Engineer: The target is cell wall / vacuolar inhibitor of fructosidase 1 from Arabidopsis thaliana.

Target sequence: SIIEPTCKETPDFNLCVSLLNSDPRGSSADTSGLALILIDKIKGLATKTLNEINGLYKKRPELKRALDECSRRYKTILNADVPEAIEAISKGVPKFGEDGVIDAGVEASVCQGGFNGSSPLTSLTKSMQKISNVTRAIFYSNSIVKEEACGSSWPSLALNIDSKACVVSLQNIQFNRGRTCW

Starting binder: MIIEEKNFKLNVGLDVAITKNEDGSVTVAMKVAHRVTFPDGDEKIPFGIIIYTVPPSDDPEEIKRRIEEAIKKSKEIAEILTEEYLEEVRREL

The predicted pose of the binder on its target:
């Protein structure tokens, strides 16, 4: 079992071990398998949280604006971030898996930040942030996220591929070959 | 990239991840995200991942060339997928 040595690399050893030991797959999993177990936990927590949000509209109608934001954020976790992380791991692109997990934590943070004072979702959003941080830590290190190592001009080739994964976002490059030609 | 039409807005996001594998091969992956926002504020964010594997080589210039080729091909596919998705969304009008 690689649970304990893997969890030592996370910011919350006890939570990591507890979550992974709760799943019978954990004792025989490699690192990707441990990540998938934690992503399943993220999915379950997001489902639970979305159900709680939906129940709060009637109980706390004064919170509708904050609840709408949380609903959008948690739907994004379930419909985009989790599927992205699972698919990326399945296809051997752990960097996109890490991105999906990071984004799930951000969604929870944005949800929590929309409340004025006391939030009825604090325990759930903090749990999501904690699980996301643990899951992220068992992917590649944060140094992979520093994409400047891929070179500064796309598709310029100073891509120095020595042993690290890198990501280059193309959104800022726009499809200048024309909105018509991409 | 942002495409605005009367009944929706499409934001296309392209990200490239390049990973050197332990066997010396290089995985070149492109994530294509199609974020569609409707006038009522509802959103859909479908995505795809395009993957090419560059075989191991002792020639770093060959690896560089194949990576560039993979990225170029991935962009061409992303453009096709975007056009197909635009047509799909337009049909829902």
């Amino acid at each position: 079992s690689i649970i304990e040595p893997t969890c030592k690399e996370t910011p919350d050893f006890n939570l990591c071990v507890s979550l992974l030991n709760s799943d019978p797959r954990g004792s025989s999993a490699d690192t990707s398998g441990l990540a998938l177990i934690l992503i399943d936990k993220i999915k379950g927590l997001a489902t639970k949280t979305l159900n709680e949000i939906n129940g709060l509209y009637k109980k706390r109608p004064e919170l509708k604006r904050a609840l709408d934001e949380c609903s959008r954020r948690y739907k994004t976790i379930l419909n985009a971030d989790v599927p992205e992380a699972i698919e990326a791991i399945s296809k051997g692109v752990p960097k996109f898996g890490e991105d999906g997990v990071i984004d799930a934590g951000v969604e929870a943070s944005v949800c929590q930040g929309g409340f004025n004072g006391s939030s009825p979702l604090t325990s759930l959003t903090k749990s999501m942030q904690k699980i996301s941080n643990v899951t992220r830590a068992i992917f590649y290190s944060n140094s992979i996220v520093k994409e400047e190592a891929c070179g500064s001009s796309w598709p310029s080739l100073a891509l120095n591929i020595d042993s690290k994964a890198c990501v280059v976002s193309l959104q800022n490059i726009q499809f200048n070959r024309g909105r018509t030609c991409w | 990239m942002i495409i605005e039409e009367k009944n929706f807005k499409l934001n296309v996001g392209l990200d490239v991840a390049i990973t050197k594998n332990e066997d010396g091969s290089v995985t070149v992956a492109m994530k294509v995200a199609h974020r569609v926002t409707f006038p009522d504020g509802d959103e859909k964010i479908p995505f795809g991942i395009i993957i090419y594997t560059v075989p191991p080589s002792d020639d770093p210039e060959e690896i560089k060339r194949r990576i560039e080729e993979a990225i170029k091909k991935s962009k061409e596919i992303a453009e096709i997928l975007t056009e197909e998705y635009l047509e799909e969304v337009r049909r829902e009008l």

Analyst: Every structure and outcome here is what a structure prediction model expects, and real binding may differ.

Engineer: What happens with S25T, F47V and I51V in the binder?

Analyst: The design ranks better and becomes the incumbent. Binder Phe47 lies against target Pro83, Glu84 and Glu87, whereas the smaller Val47 meets only Glu84. Val51 keeps target Lys91 but loses Val93, and position 25 stays out of contact. As the pose shifts, binder Lys31 gains a salt bridge to target Asp99, and the backbone of binder Ile49 hydrogen-bonds to target Glu87. Smaller side chains may let the binder settle more favorably, though no mutation is isolated.

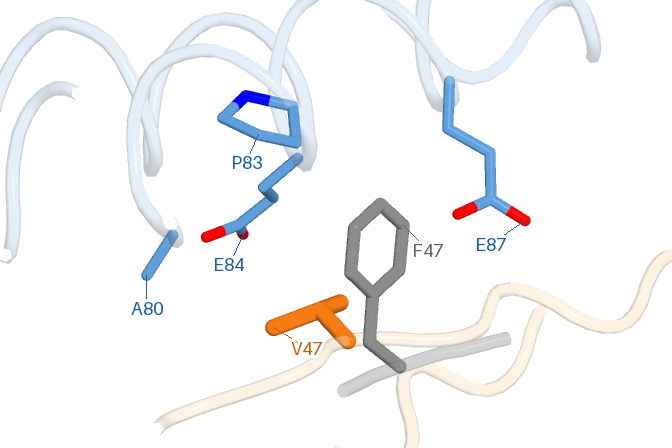
F47V, with the old side chain gray, the new one orange, and target Ala80, Pro83, Glu84 and Glu87 blue. Only one of the repeated predictions is pictured each time, with dashes for its possible hydrogen bonds; the text goes by what most predictions agree on, which may be fewer bonds.

Engineer: How about I2T and L14R?

Analyst: The ranking is about the same, so the incumbent stays. Binder Leu14 only grazes target Phe175, while Arg14 hydrogen-bonds through its backbone to target Ser163. Position 2 has no lasting contact either way. Gains in the shifted pose may be offset by losses, including binder Val47's contact with target Glu84.

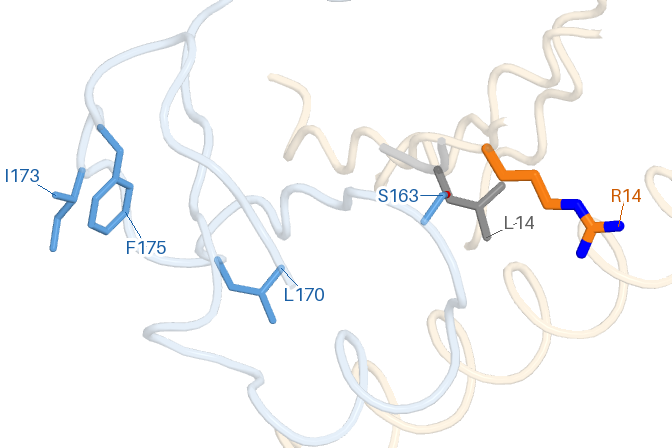
L14R with target Ser163, Leu170, Ile173 and Phe175.

Engineer: And V12I with A17K?

Analyst: That ranks far worse. In the incumbent, binder Ala17 rests on target Phe96 and binder Val12 has no steady partner. The mutant cannot be placed reliably, so its contacts are unknown. A long, positive lysine might be unwelcome near target Lys95, but V12I could also contribute.

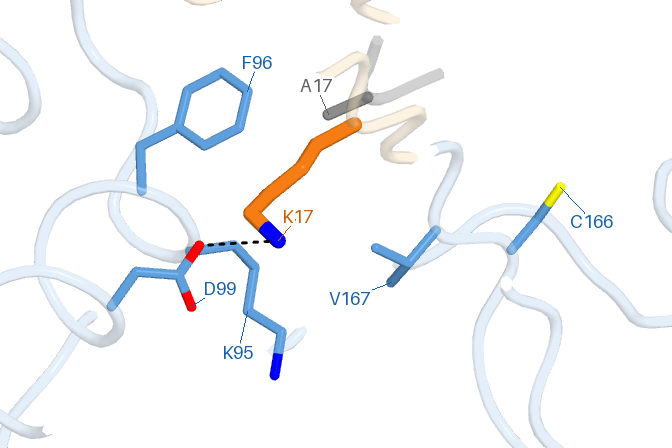
A17K with target Lys95, Phe96 and Asp99.

Engineer: What do I2Y and E68M do?

Analyst: They leave the ranking essentially unchanged and are not kept. Both binder positions previously lacked stable contacts; now Tyr2 meets target Cys181 and Met68 meets target Trp154. The hydrogen bond from binder Ile49 to target Glu87 disappears, perhaps cancelling any benefit from the added nonpolar contact.

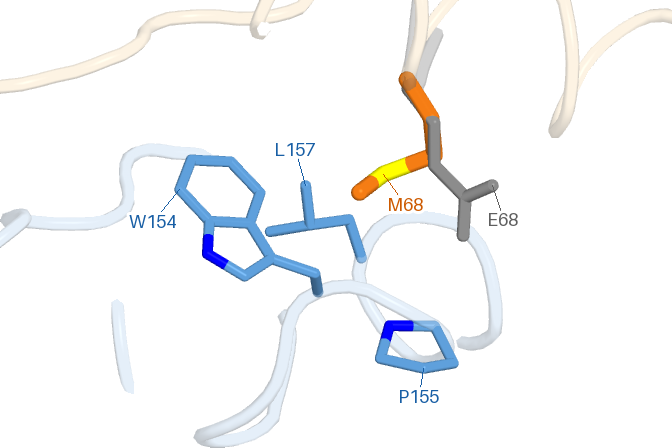
E68M with target Trp154, Pro155 and Leu157.

Engineer: What about A17V and G48S?

Analyst: This design ranks better and takes over as incumbent. Binder Val17 retains alanine's contact with target Phe96 and also reaches Lys95, plausibly because its branched side chain covers more surface. Ser48, like the glycine, only brushes target Glu87. The pose also shifts, bringing binder Val12 against target Phe175, so the cause of the gain is uncertain.

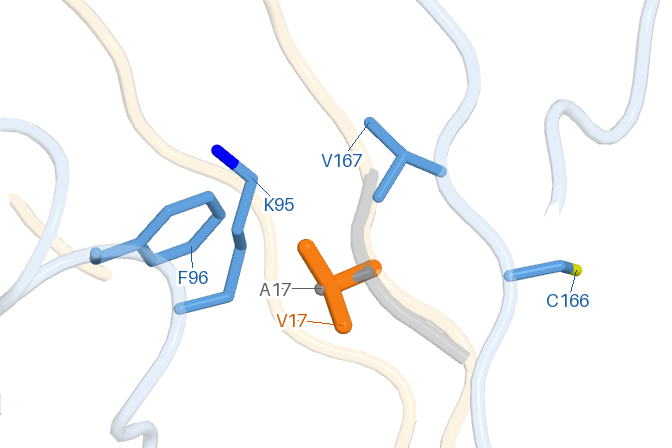
A17V with target Lys95, Phe96, Cys166 and Val167.

Engineer: How do L14Y, V16I and G41E fare?

Analyst: About level with the incumbent, which stays. Binder positions 14 and 16 keep their backbone hydrogen bonds to target Leu170 and Val168, respectively; such bonds need no particular side chain. Ile16 trades packing against target Val168 for Trp154. Glu41, like Gly41, hardly reaches target Arg72 despite its complementary charge.

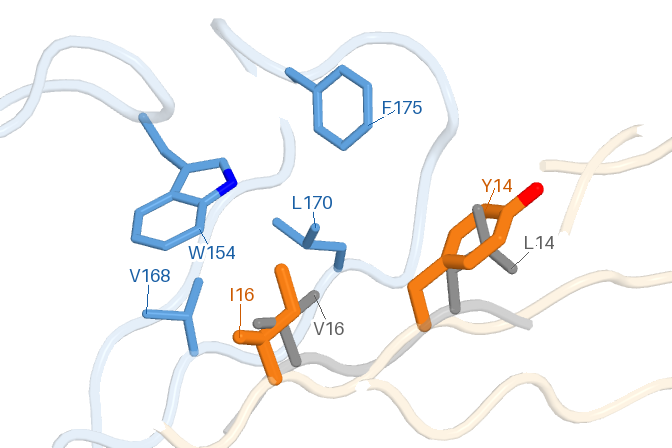
V16I and L14Y with target Trp154, Val168, Leu170 and Phe175.

Engineer: What comes of V17D and V47P?

Analyst: A better ranking, and both mutations carry forward. Binder Asp17 adds target Val93 to valine's Lys95 and Phe96 contacts, while Pro47 preserves the contact with target Glu84. In the adjusted pose, binder Asp42 forms a salt bridge with target Arg73 and binder Lys44 lies against target Thr76, although contacts with target Phe175 are lost. Proline may stiffen its loop, and aspartate may suit the nearby positive charge, but their effects are not separated.

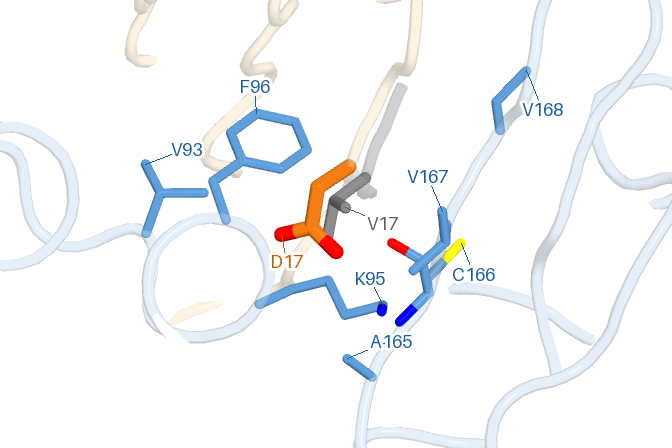
V17D with target Val93, Lys95 and Phe96.

Engineer: What if L14R comes with Y85F?

Analyst: The design ranks worse. Binder Leu14 has no regular partner in this incumbent, whereas Arg14 pairs its backbone with that of target Trp182. Position 85 remains out of contact. The binder moves, its Asp17 losing target Val93 and its Lys31 no longer nestling against target Glu84, which may outweigh the new bond.

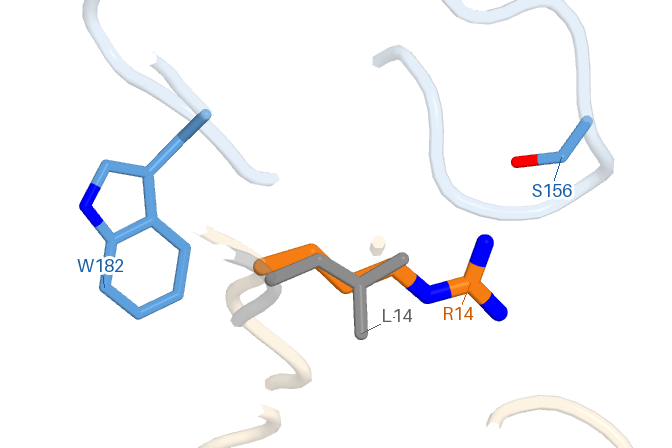
L14R with target Ser156 and Trp182, the old binder overlaid on the new pose.

Engineer: And D17V, K31Y and E79W together?

Analyst: They rank far worse. Binder Lys31 forms salt bridges with target Glu84 and Asp99. Tyr31 still touches target Glu84 and Phe96 and hydrogen-bonds to Glu84, but has no charge to offer. Val17 retains only target Phe96, and previously unengaged position 79 now reaches target Phe175 and Arg177. The bridge from binder Asp42 to target Arg73 also goes. Lost charge pairing is a likely cause, though the three mutations share the result.

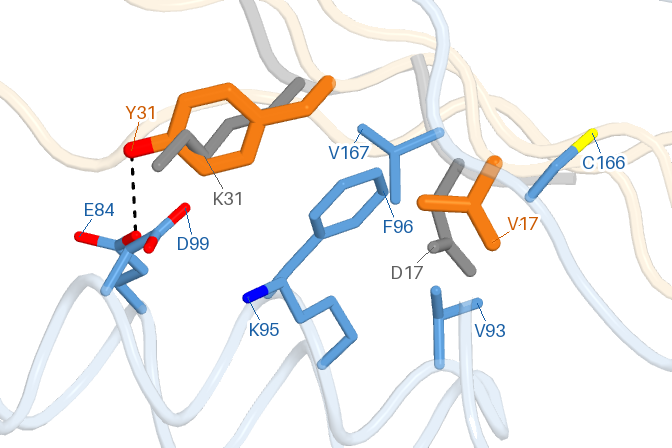
D17V and K31Y with target Glu84, Lys95, Phe96 and Asp99.

Engineer: Where do I49D, K64L and I67W land?

Analyst: Far worse than the incumbent, in a different pose. Binder Ile49 sits among target Glu87, Ala88, Lys91 and Phe96. Asp49 hydrogen-bonds to the Ala88 backbone, but loses Phe96 and puts a negative charge beside Glu87, probably a poor exchange for hydrophobic packing. Binder position 64 stays unengaged, while Trp67 finds new contacts with target Leu157, Asn176 and Thr180 and may also drive the rearrangement.

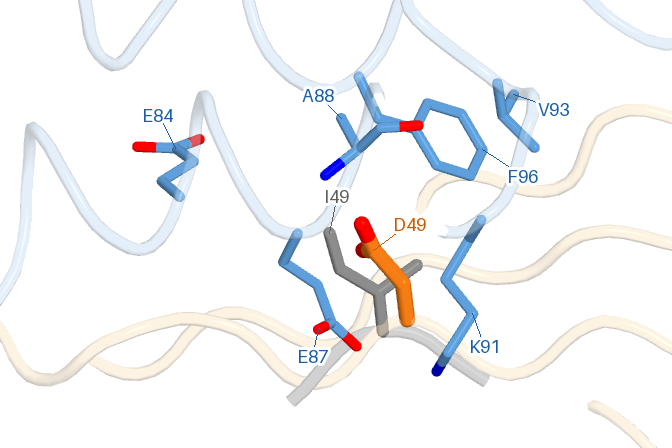
I49D with target Glu87, Ala88, Lys91 and Phe96.

Engineer: How does L14H with I63D compare?

Analyst: It ranks worse. Neither original binder residue consistently touches the target. His14 gains a hydrogen bond to target Asp162, Asp63 gains nothing, and the binder sits differently. A charge replacing isoleucine might disturb the binder's own helix, but these contacts do not explain the drop.

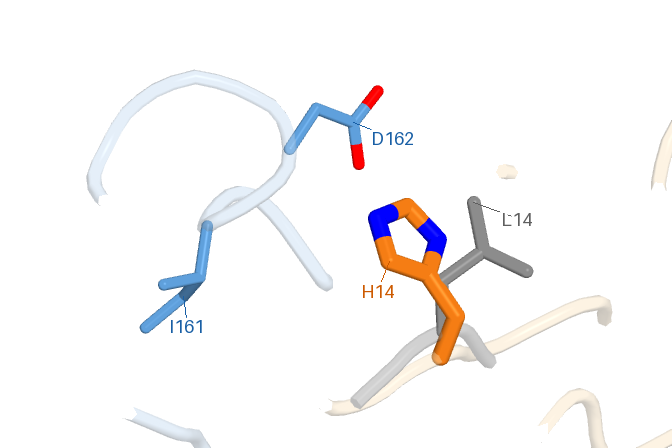
L14H with target Ile161 and Asp162, the old binder superimposed on the new pose.

Engineer: What about K44V and K75D?

Analyst: The pair ranks worse. Binder Lys44 lies along target Thr76 and Ala80 and forms salt bridges with Asp81 and Asp103. Short, neutral Val44 loses the bridges and only skims Thr76 and Ala80. Binder Asp75, unlike the lysine it replaces, hydrogen-bonds to target Ser152, apparently without making up the loss.

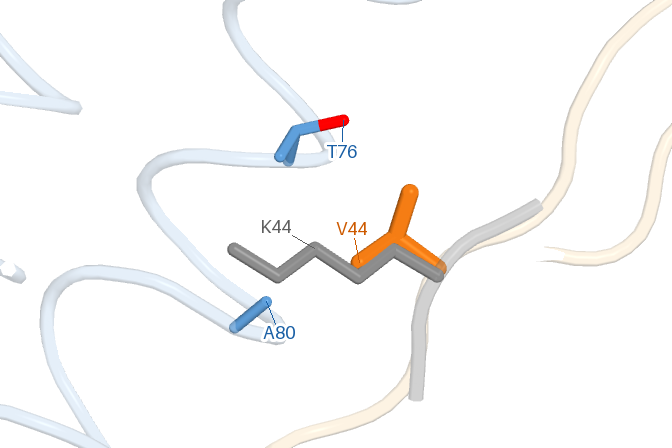
K44V with target Thr76 and Ala80, the old binder overlaid on the new pose.

Engineer: And V16G, G41D and T82R?

Analyst: This design ranks far worse. Binder Val16 lightly touches target Phe96 and Val167; in the new, different pose, Gly16 makes a backbone hydrogen bond to target Ser163. Asp41 turns a marginal contact with target Arg72 into a salt bridge, and position 82 stays unengaged. These gains do not explain the result, though flexible glycine may destabilize the binder strand.

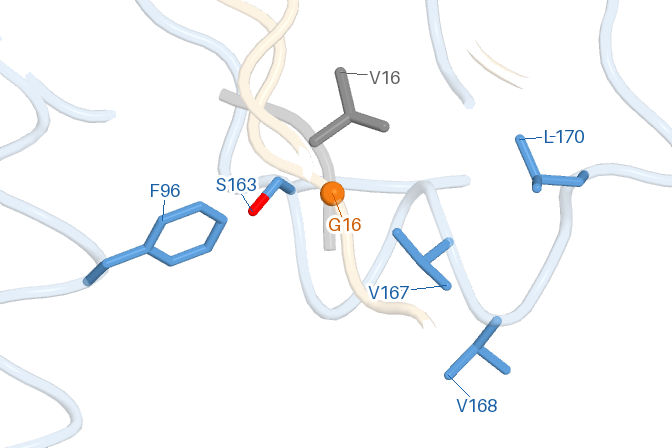
V16G with target Phe96, Ser163 and Val167.

Engineer: What does L14E with D17V give?

Analyst: Roughly a tie, so the incumbent remains. Binder Val17 keeps target Val93 and Phe96 and exchanges Lys95 for Val167. Glu14 just grazes target Arg179, where leucine had no stable partner. This suggests that aspartate is not essential at binder position 17, and that D17V alone is unlikely to explain the large drop alongside K31Y and E79W.

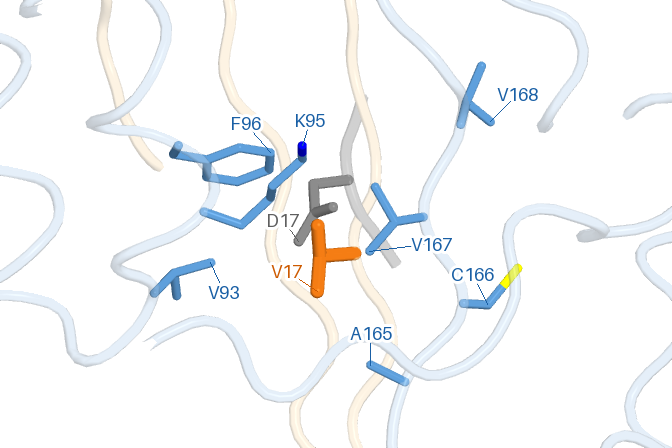
D17V with target Val93, Lys95, Phe96 and Val167.

Engineer: How about D17I, D42E and P46I?

Analyst: Together they rank worse. Binder Ile17 holds target Lys95 and Phe96 but loses Val93. Glu42 keeps aspartate's charge yet loses the salt bridge to target Arg73 and scarcely reaches Arg72, so geometry may matter as well as charge. Ile46 gives up proline's contacts with target Asn79 and Ala80. Any of these losses could contribute.

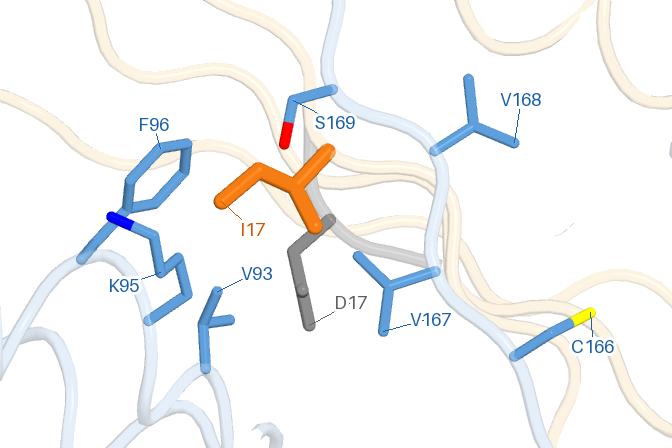
D17I with target Val93, Lys95 and Phe96.

Engineer: What happens with D17Y and V26P?

Analyst: The ranking hardly moves, and neither is retained. Binder Tyr17 keeps aspartate's partners and extends to target Val168, Leu170 and Phe175, while position 26 remains out of contact. There seems to be room for an aromatic ring, but the broader contact brings no evident advantage.

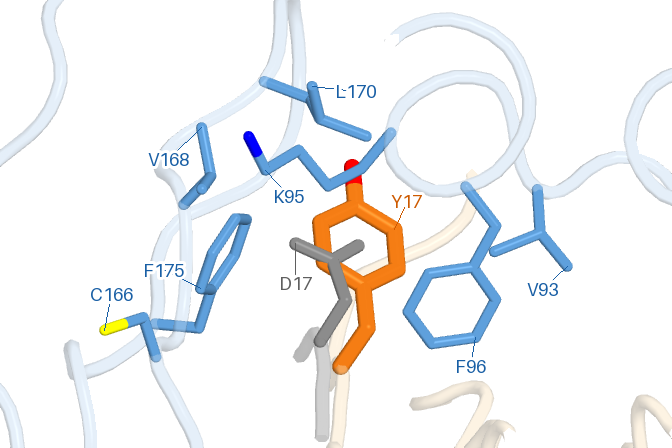
D17Y with target Val93, Lys95, Phe96, Val168, Leu170 and Phe175.

Engineer: And I49M with K64V?

Analyst: It ranks about even, leaving the incumbent in place. Like isoleucine, binder Met49 lies against target Glu87, Ala88 and Phe96 and hydrogen-bonds through its backbone to Lys91, though its packing moves from Lys91 to Glu84. Val64 newly meets target Leu157 and Ile161. Another sizeable hydrophobic side chain appears acceptable at binder position 49.

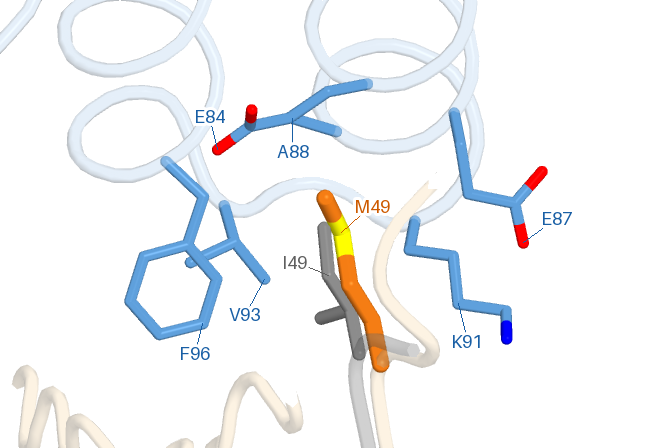
I49M with target Glu84, Glu87, Ala88, Lys91 and Phe96.

Engineer: How do K20E, K44L and I49S fare?

Analyst: They rank far worse, with a different pose. Binder Ser49 keeps the backbone bond to target Lys91 but none of isoleucine's packing. Leu44 loses the salt bridges to target Asp81 and Asp103 and only brushes Thr76. Previously unengaged position 20 gains a backbone hydrogen bond to target Asn172. Removing hydrophobic packing and charge pairing together probably accounts for the fall.

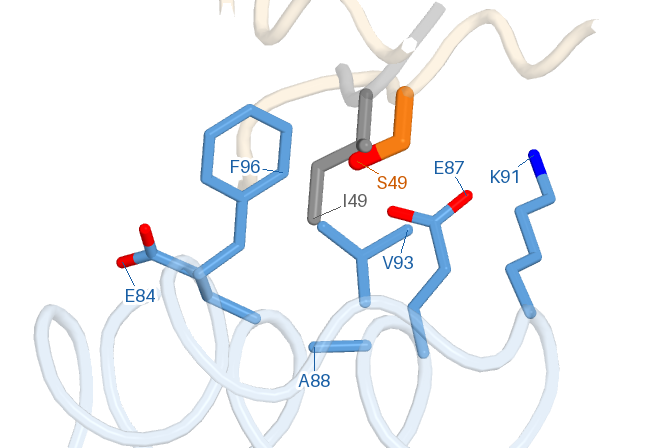
I49S with target Glu87, Ala88, Lys91 and Phe96.

Engineer: Which design is best overall?

Analyst: The one carrying A17D, S25T, F47P, G48S and I51V relative to the start. It ranks far better than the starting binder, and its predicted interface is confident.

Final sequence: MIIEEKNFKLNVGLDVDITKNEDGTVTVAMKVAHRVTFPDGDEKIPPSIIVYTVPPSDDPEEIKRRIEEAIKKSKEIAEILTEEYLEEVRREL

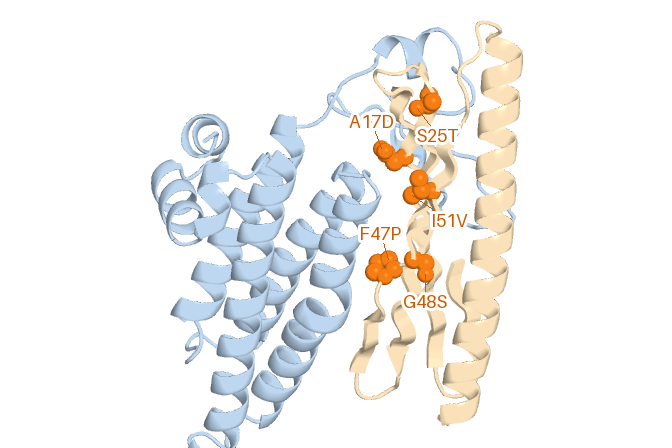
The final complex, with the target pale blue, the binder pale orange, and side chains that differ from the start as orange spheres.

Engineer: What does this target want from a binder?

Analyst: The predictions favor covering its helical surface with hydrophobic packing flanked by matched charges. Binder position 49 suits isoleucine or methionine against target Ala88 and Phe96. Lysines suit binder position 31, facing target Glu84 and Asp99, and position 44, facing target Asp81 and Asp103. Binder Asp42 pairs with target Arg73, while the binder's compact Pro46, Pro47 and Val51 add packing. Binder position 17, beside target Phe96, accommodates aspartate, valine or tyrosine.

The predictions disfavor designs with uncharged residues at binder positions 31 or 44, small polar ones at 49, lysine at 17 or glycine at 16, although each of these comes with other mutations. Extra contacts with the target's loops from around Trp154 to Trp182 bring no consistent reward, so the predictions favor preserving the salt bridges and packing on the helices over reaching for those loops.